Fitting a nanobody to a plasmid maintenance system killer protein

A binder for this site on the plasmid maintenance system killer protein from Alphaproteobacteria has to cover tryptophan, leucine and valine side chains while accommodating the acidic and basic groups around them. Burying nonpolar surface is generally favorable, but taking water away from a charge is costly unless a polar partner replaces it.

Target sequence: MREFQSFDRQGWKRLEILDAAMSLADLAGLPSNRLEALKGDRAGQYSVRINQQWRICFEWAASARGPSHVEIVDYH

Starting nanobody (VHH) sequence: EVQLVESGGGLVQAGESLRLSCAASGSIANANIVGWYRQPPGKQREGVAAILRLGTIVYAESVKGRFAISKANAKNTVYLQMNSLRPEDTAVYYCKVYIASQDYWGQGTQVTVSS

Structure prediction before any mutation:
């Protein structure tokens, strides 16, 4: 039986991409990230996609060197 | 090879705090990932928090705002500060370090949160 956890292999790979990014433009430049600006309860945040179920949500201030308030979120 | 030893677990009441420590036998300054996992009773192990090599910190949604991960490279130690504990946080907590393409795990420390 296989299991998926918040920090599974796909999640770690996406987290490493986020960790190395120097800007939102870097994230947008990789289509598999599916970078989105979030709305509603998460207005002011962005997400990149791990898979159909999981995303990484975060903030990125315009002058910030990297992301902040990073969390793994179940989107279903 | 890196050996990891967790400490700081125990029995506490809901709303209280605990601080977990994970002492490493070697340097963790260049670890690709240092983090905490937990295994609740009867459930699969799940990730709780991690620090990546370039400084990104990530949390599971269920612990965001209540838990804080940190590391002290000079002490080769990873910490997990757990505040506002809930019965659902009851689990064996494991420290993990991924370095030089190898995963290293501690033996785990039990955290039990009573109502």
């Amino acid at each position: 039986m296989r299991e998926f956890q918040s920090f599974d292999r796909q999640g770690w790979k996406r987290l490493e991409i986020l960790d190395a990014a120097m800007s939102l433009a870097d994230l947008a430049g990789l289509p598999s990230n599916r970078l989105e600006a979030l709305k509603g309860d998460r207005a002011g945040q962005y997400s990149v996609r791990i898979n159909q179920q999981w995303r990484i949500c975060f903030e990125w201030a315009a002058s910030a060197r990297g992301p902040s308030h990073v969390e793994i979120v179940d989107y279903h | 090879e890196v050996q990891l030893v967790e400490s700081g677990g125990g029995l506490v009441q809901a709303g209280e705090s605990l601080r977990l420590s994970c002492a490493a036998s070697g340097s963790i300054a260049n670890a690709n990932i240092v983090g905490w996992y937990r295994q609740p009773p009867g459930k699969q192990r799940e990730g709780v928090a991690a620090i990546l090599r370039l400084g990104t910190i990530v949390y599971a949604e269920s612990v965001k705002g209540r838990f804080a991960i940190s590391k002290a490279n000079a002490k080769n130690t990873v910490y997990l500060q757990m505040n506002s504990l809930r019965p659902e946080d009851t689990a064996v907590y494991y420290c993990k370090v991924y370095i030089a393409s190898q995963d290293y795990w501690g033996q785990g420390t039990q955290v039990t949160v009573s109502s």

All structures and binding outcomes here were estimated by computation, and none was measured. Residues are numbered sequentially along each chain, without an antibody numbering scheme.

In the starting model, binder Ile33, Tyr37 and Ala50 gathered around Trp12 on a target helix, while CDR2 residues Leu52, Leu54 and Thr56 met target Asp19. Binder Val58 and Tyr59 lay against the target segment from Val70 to Ile72. Each design introduced substitutions into the parent sequence, meaning the best binder so far, initially this nanobody.

I33V+L52V+Y59I was predicted to weaken binding. In the parent, Ile33 touched target Trp12, Leu52 rested on target Leu15, Glu16 and Asp19, and Tyr59 paired its backbone with target Val70 and Ile72. Shrinking all three side chains may have loosened the fit, but the variant had no reliable pose in which to check this.

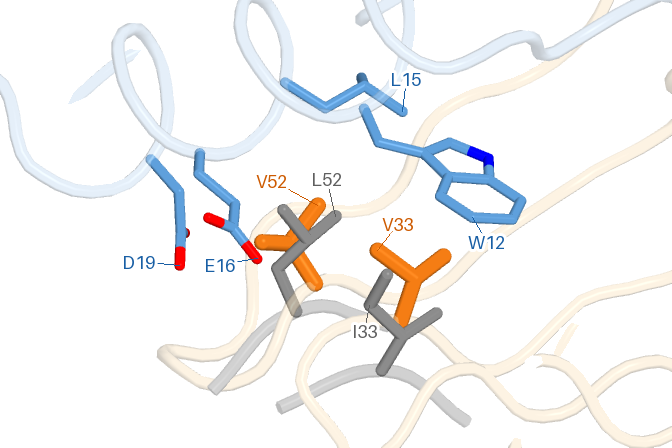
L52V and I33V are shown with old side chains in gray, new ones in orange, and target Trp12, Leu15, Glu16 and Asp19 in blue. Each close-up shows one of several predicted models, with close polar atoms joined by dashes; the text follows the consensus of the predictions, so the two can differ.

I33V+L54S+D103V underperformed in silico. It trimmed the CDR1 side chain on target Trp12 and removed the leucine covering target Asp19 and Ala20. Binder Asp103, in CDR3, had no consistent partner to lose. The new binding arrangement was uncertain, and the three effects could not be separated.

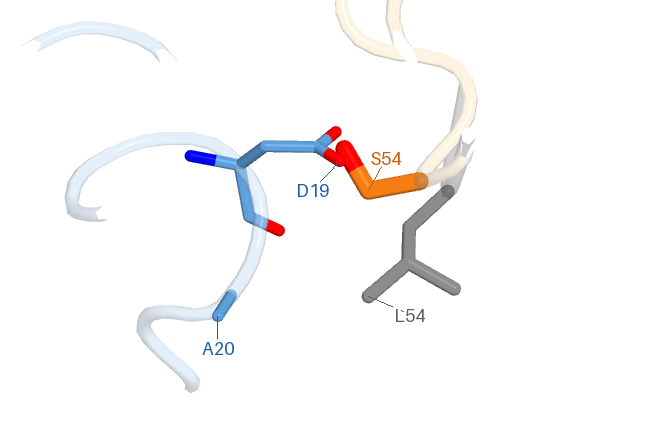
L54S is overlaid on the parent pose beside target Asp19 and Ala20.

For K96S alone, the predicted effect was negative. Binder Lys96, in CDR3, only grazed target Trp12, and the serine variant could not be placed with confidence. Serine gives up both reach and positive charge, but so faint a contact did not explain the result.

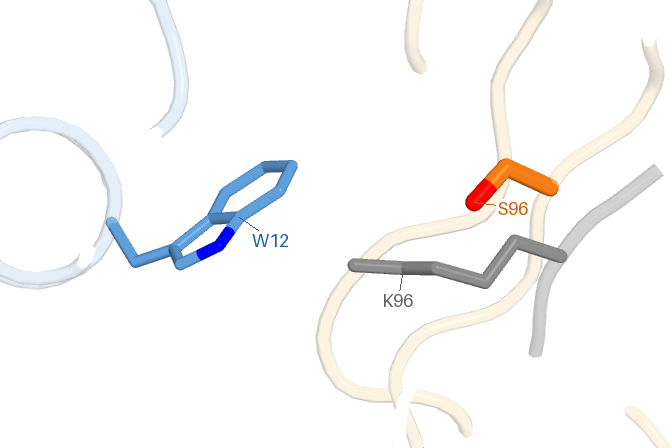
K96S is shown beside target Trp12.

With L54N+I57Y+V58W, the modelled interface deteriorated sharply. Binder Val58 had been nestled among target Phe7, Leu15, Val70, Glu71 and Ile72, whereas Ile57 only brushed target Val70. Tryptophan may be too large for a site so closely surrounded. That remains an inference, since no dependable pose emerged and the leucine over target Asp19 changed too.

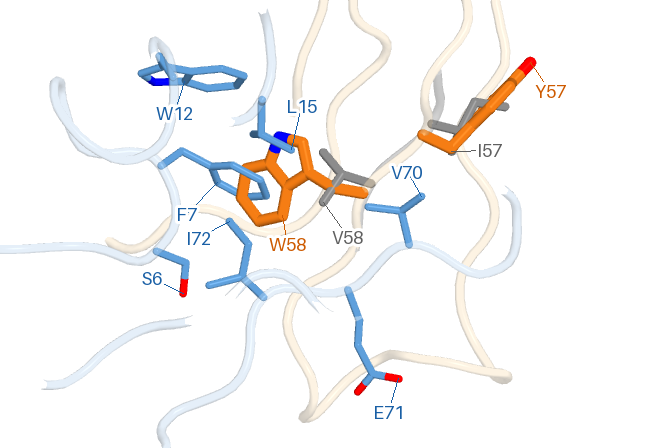
V58W and I57Y are overlaid on the parent pose near target Phe7, Leu15, Val70 and Ile72.

Y59I+K96S was less likely to bind, by the model. Binder Tyr59 held target Val70 and Ile72 through backbone hydrogen bonds, which isoleucine could in principle also make, although the variant's contacts were unresolved. K96S had already underperformed alone, so this pair said little about isoleucine itself.

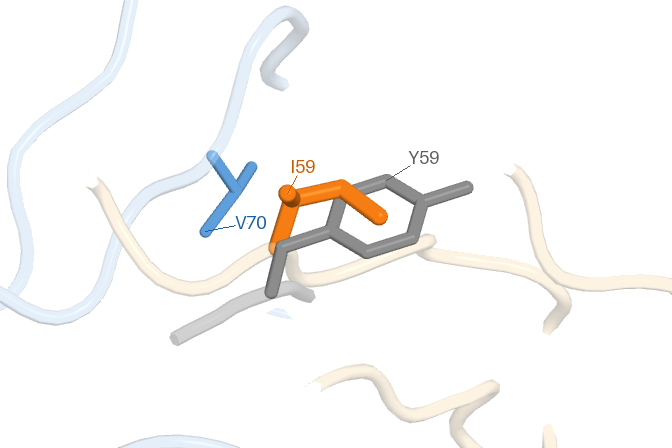
Y59I is shown next to target Val70.

The design I33M+T56R+I57V was predicted to weaken binding. Binder Thr56 had hydrogen-bonded to target Asp19 through both backbone and side chain. Arginine might seem a natural partner for that acid, but a salt bridge needs suitable geometry as well as opposite charges. No trustworthy pose showed whether one formed, and the substitutions beside target Trp12 and Val70 could also have contributed.

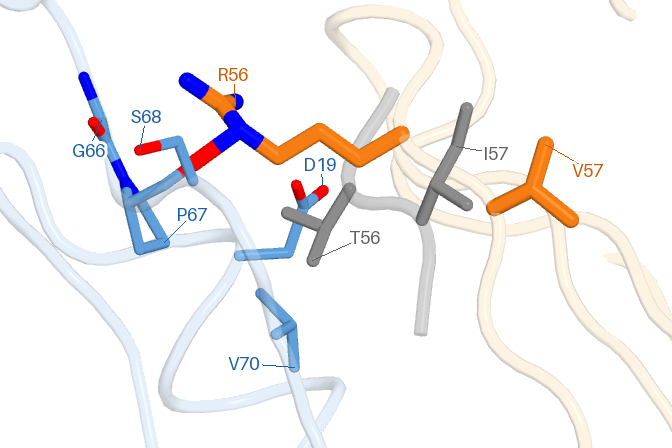
T56R and I57V appear with target Asp19, Pro67 and Val70.

L54Y had a strongly negative predicted effect. Binder Leu54 had lain against target Asp19 and Ala20, with its backbone hydrogen-bonded to the aspartate. The variant's placement was uncertain, but the single substitution tied the loss to this position. A bulky, rigid ring may have kept CDR2 from settling against the helix.

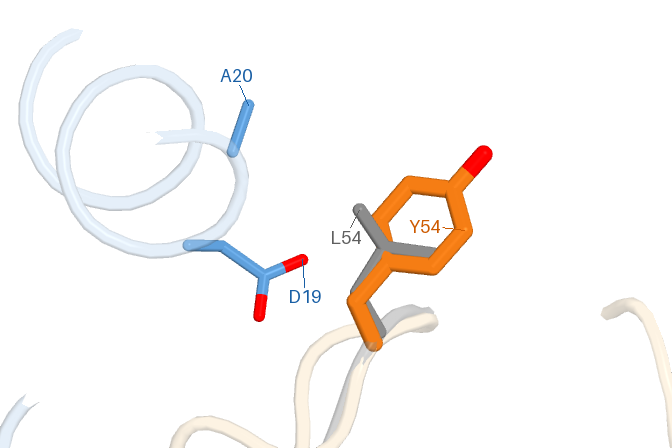
L54Y is overlaid on the parent pose by target Asp19 and Ala20.

L52N+L54R+Y59I underperformed in silico by a wide margin. Both CDR2 leucines facing the target helix became polar, alongside the substitution at the backbone-paired position 59. Asparagine would offer target Leu15 less nonpolar surface, and arginine would add length near target Asp19. Either could be costly, but no reliable structure distinguished them.

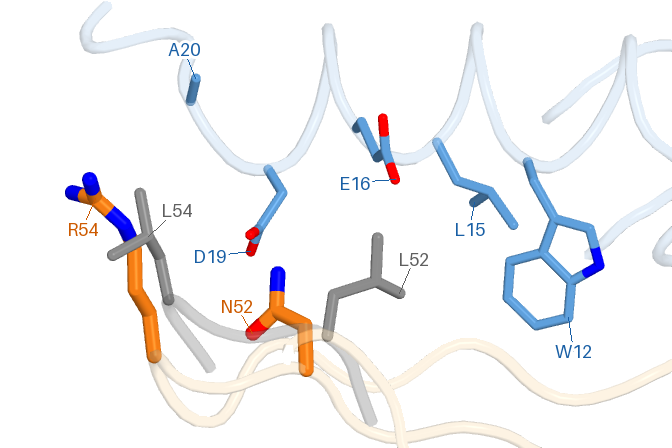
L54R and L52N are overlaid on the parent pose along target Leu15, Glu16, Asp19 and Ala20.

T56S left predicted binding about unchanged, and the parent sequence was kept. In a shifted pose, binder Ser56 exchanged threonine's contacts with target Asp19 for a hydrogen bond to the backbone of target Pro67 and packing against Val70. Binder Ile33 gained target Glu16 and Asp19, Leu52 left target Leu15 and Glu16 for Val70, and Tyr37 lost its hydrogen bond to target Trp12. The gains and losses apparently balanced.

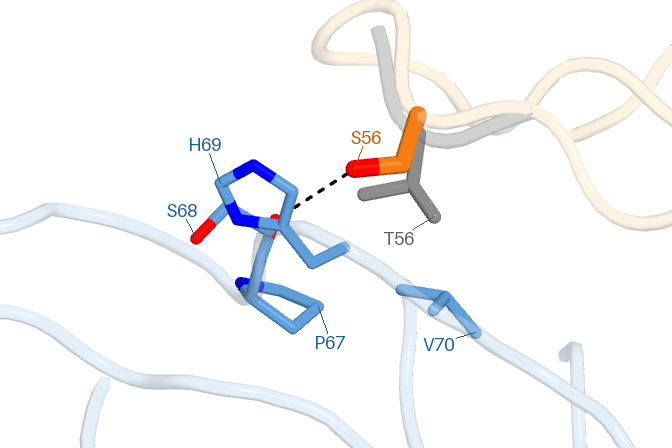
T56S is shown near target Pro67, Ser68, His69 and Val70, with the old binder laid onto the new pose.

The modelled interface deteriorated with L52V+Y98M. Valine reaches less far than leucine and may have covered target Leu15, Glu16 and Asp19 less well. Binder Tyr98, in CDR3, made no persistent target contact in this parent, but without a credible pose an effect of methionine could not be excluded.

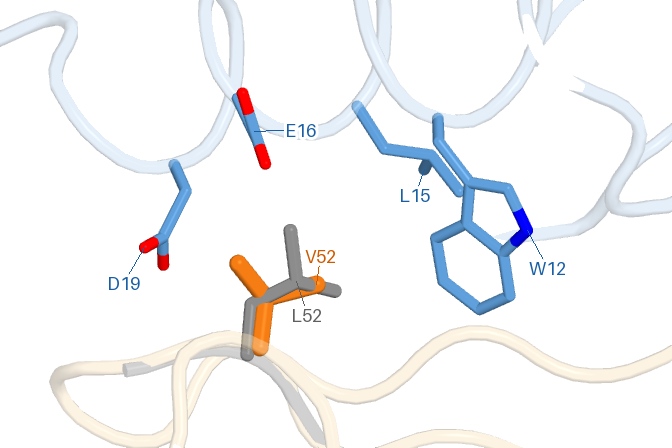
L52V is overlaid on the parent pose against target Trp12, Leu15, Glu16 and Asp19.

G55S+T56G+Y59M made the nanobody less likely to bind, by the model. It removed the threonine hydroxyl that bonded to target Asp19 and effectively moved a glycine one place along CDR2. Because glycine permits unusual backbone angles, this might have reshaped the loop leading to binder position 59, though the new contacts could not be established.

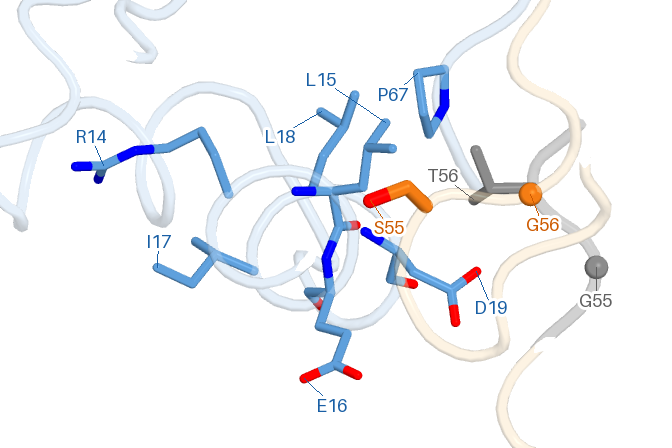
T56G and G55S are overlaid on the parent pose near target Leu15, Asp19 and Pro67.

T56G+V58Y+Y59I was predicted to weaken binding greatly. The side chain bonding to target Asp19 disappeared, and an aromatic ring replaced the compact valine among target Phe7, Leu15 and Val70. No convincing pose resulted. Both designs with an aromatic at binder position 58 had fared very poorly, which suggests crowding, although neither isolated that substitution.

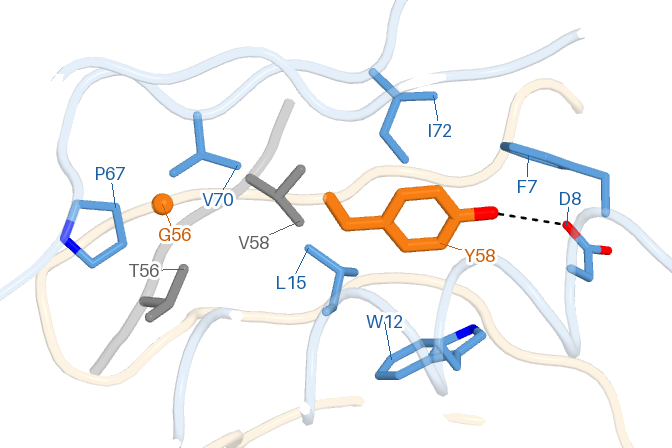
V58Y and T56G appear among target Phe7, Leu15, Pro67, Val70 and Ile72.

For G55D+I57V+K96R, the predicted effect was strongly negative. The original residues had only skimmed target Asp19, Val70 and Trp12, respectively, and the variant's pose was unsettled, so contacts offered little explanation. Aspartate at binder position 55 might have repelled target Asp19 or strained a turn suited to glycine.

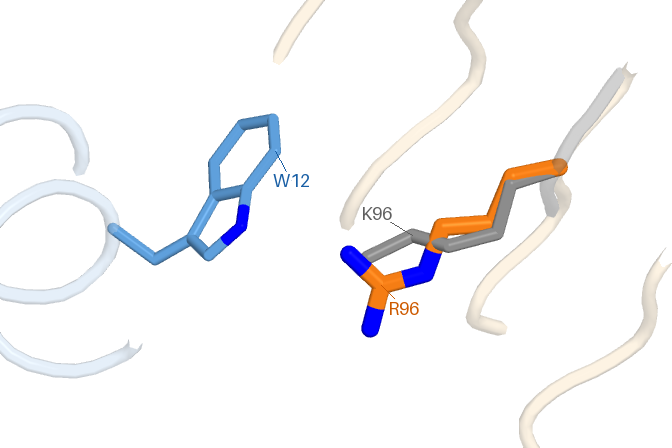
K96R is overlaid on the parent pose beside target Trp12.

I33V+L54S+Y59I was predicted to strengthen binding and became the parent sequence. The pose shifted, and binder Val33 touched target Leu15 as well as Trp12. Ser54 gave up leucine's packing but kept the backbone hydrogen bond to target Asp19 and added one from its hydroxyl, a good partner for a carboxylate. Ile59 preserved the backbone pairing with target Val70 and Ile72.

Elsewhere, binder Asn32 gained a hydrogen bond and packing with target Glu16, and Tyr37 bonded to the backbone of target Asp8. Binder Leu52 lost target Glu16, and Thr56 lost its hydrogen bonds to target Asp19. All three substitutions had appeared in designs that underperformed, so the benefit seemed to depend on their combination.

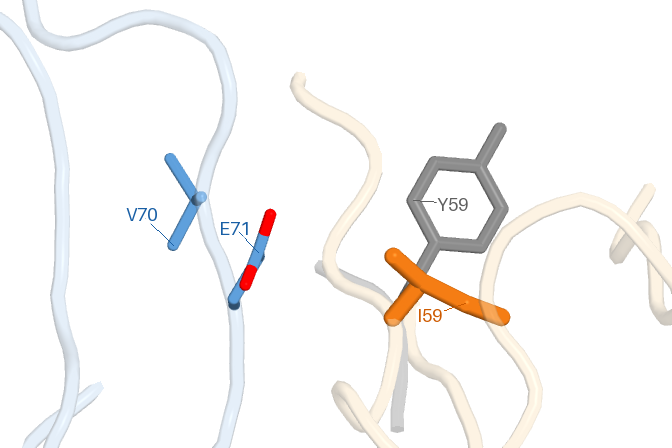
Y59I is shown alongside target Val70 and Glu71.

S54R+S101R greatly underperformed the new parent in silico. Binder Arg54 bonded to the backbone of target Asp19 and Ala21, while Arg101 found no stable partner where serine had brushed target Arg9. As the pose moved, binder Thr56 regained target Asp19, but Asn32 lost target Glu16 and Val33 lost target Leu15. The added CDR2 bonds may not have made up for pulling CDR1 away from these helix residues.

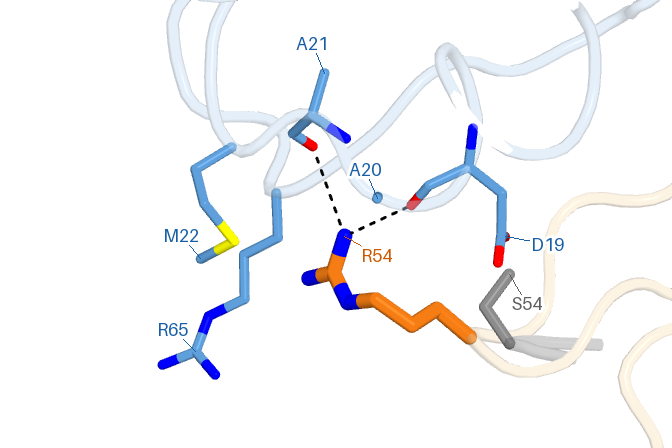
S54R is shown with target Asp19, Ala20, Ala21, Met22 and Arg65.

With I57L, the modelled interface improved, and the substitution was carried forward. Leucine, like isoleucine before it, made only glancing contact with target Val70, and binder Tyr37 lost its bond to the backbone of target Asp8. These contacts did not explain the gain. Moving the side-chain branch away from the backbone may have suited the conformation of CDR2.

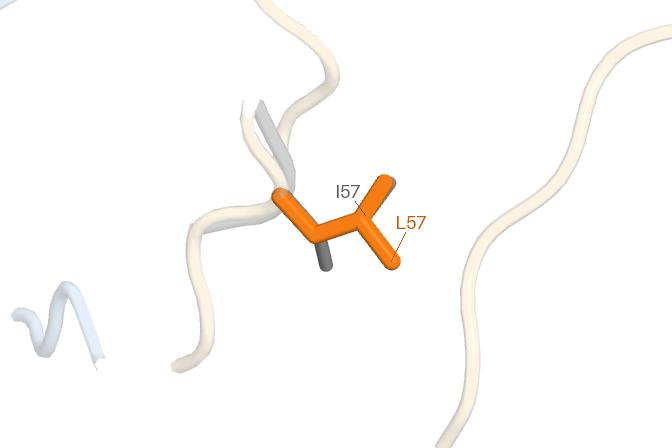
I57L is shown with no target residue close enough to be drawn.

L52Q+T56V+I59L was much less likely to bind, by the model. Glutamine put a polar amide where binder Leu52 had covered target Leu15 and Asp19. Valine removed the hydroxyl from the now lightly engaged Thr56, and leucine changed the branching at the position paired with target Val70 and Ile72. Lost nonpolar cover is a plausible cause, but there was no reliable pose to support it.

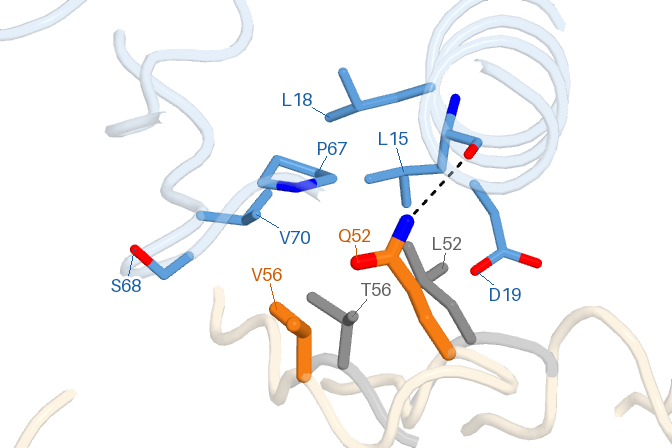
L52Q and T56V appear near target Leu15, Leu18, Asp19, Pro67 and Val70.

D103Y was predicted to weaken binding. Binder Asp103 had no lasting target contact, whereas the new tyrosine leaned against target Trp12, so the added contact did not account for the outcome. The ring may have competed with other CDR3 side chains around the tryptophan, or the negative charge may have been useful near target Arg9.

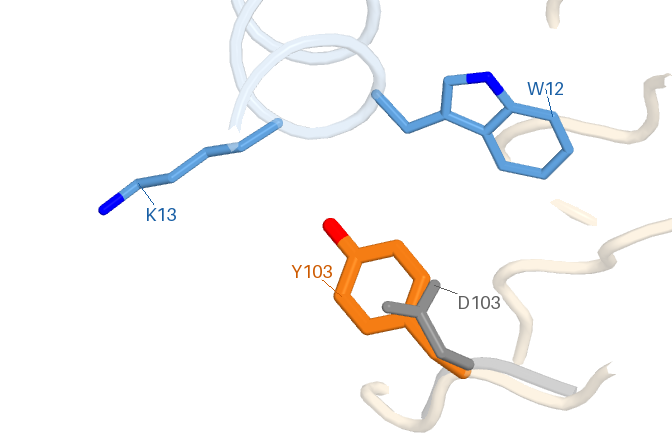
D103Y is shown beside target Trp12 and Lys13.

K96S+Y98M outperformed the parent in silico, and both substitutions were kept. Binder Lys96 had by now been touching target Trp12 and bonding to the backbone of Asp8. Ser96 kept the tryptophan contact and hydrogen-bonded to that residue instead, while Met98 took over tyrosine's packing against target Trp12 and Glu16. Binder Asp103 gained a salt bridge with target Arg9, and Tyr37 lost contact with target Phe7.

A small hydroxyl beside a flexible methionine may have let CDR3 fit the helix more closely. Both substitutions had featured in poorer designs on the starting sequence, so their value probably depended on each other, on the altered parent, or on both.

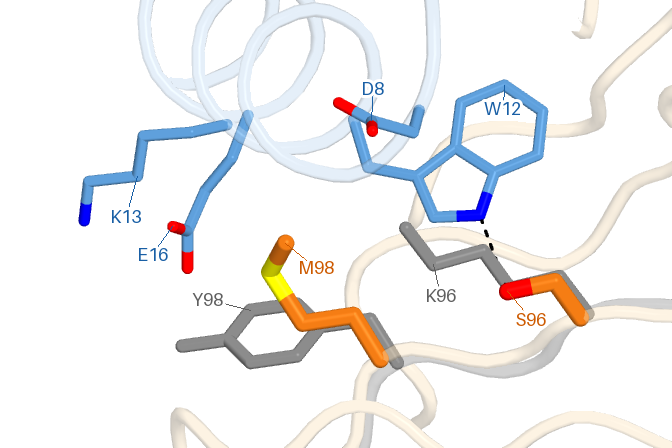
Y98M and K96S are shown with target Asp8, Trp12, Lys13 and Glu16.

The best design overall carried I33V+L54S+I57L+Y59I+K96S+Y98M and far outperformed the starting nanobody in silico, with a confidently predicted interface.

Final sequence: EVQLVESGGGLVQAGESLRLSCAASGSIANANVVGWYRQPPGKQREGVAAILRSGTLVIAESVKGRFAISKANAKNTVYLQMNSLRPEDTAVYYCSVMIASQDYWGQGTQVTVSS

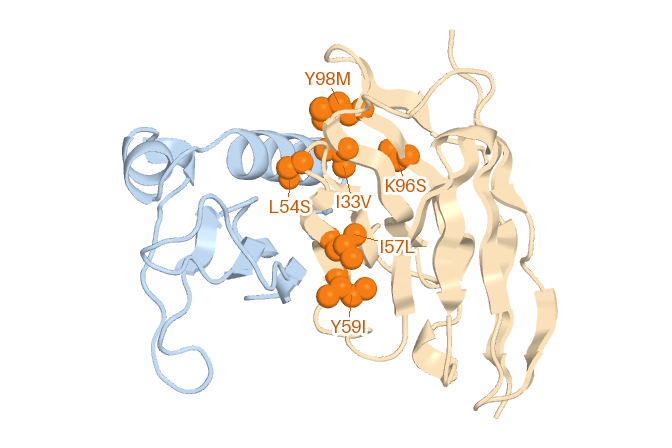
The whole final complex is shown with the target in pale blue, the binder in pale orange, and side chains that differ from the start as orange spheres.

The predictions favor a binder that surrounds target Trp12 and Leu15 with compact or flexible nonpolar side chains, here Val33, Ala50, Leu52, Val58 and Met98. Short polar groups suit the edges of that patch: binder Ser96 for target Trp12, Asn32 for target Glu16, Ser54 for target Asp19, and Asp103 for target Arg9. Backbone pairing supplies a second anchor, from binder Ile59 to target Val70 and Ile72, with leucine preferred over isoleucine at nearby position 57. The framework adds salt bridges from binder Arg45, Glu61 and Lys64 to target Asp8, Arg42 and Glu71, respectively, although these positions were never varied.

The predictions argue most directly against tyrosine at binder positions 54 and 103. With less certainty, because other substitutions came along, they also disfavor aromatics at 58, shorter or polar replacements for Leu52, arginine at 54 and the loss of Gly55. They favor keeping Val33, Ser54 and Ile59 together, and Ser96 with Met98 on that background, since the same residues in other combinations lowered predicted binding.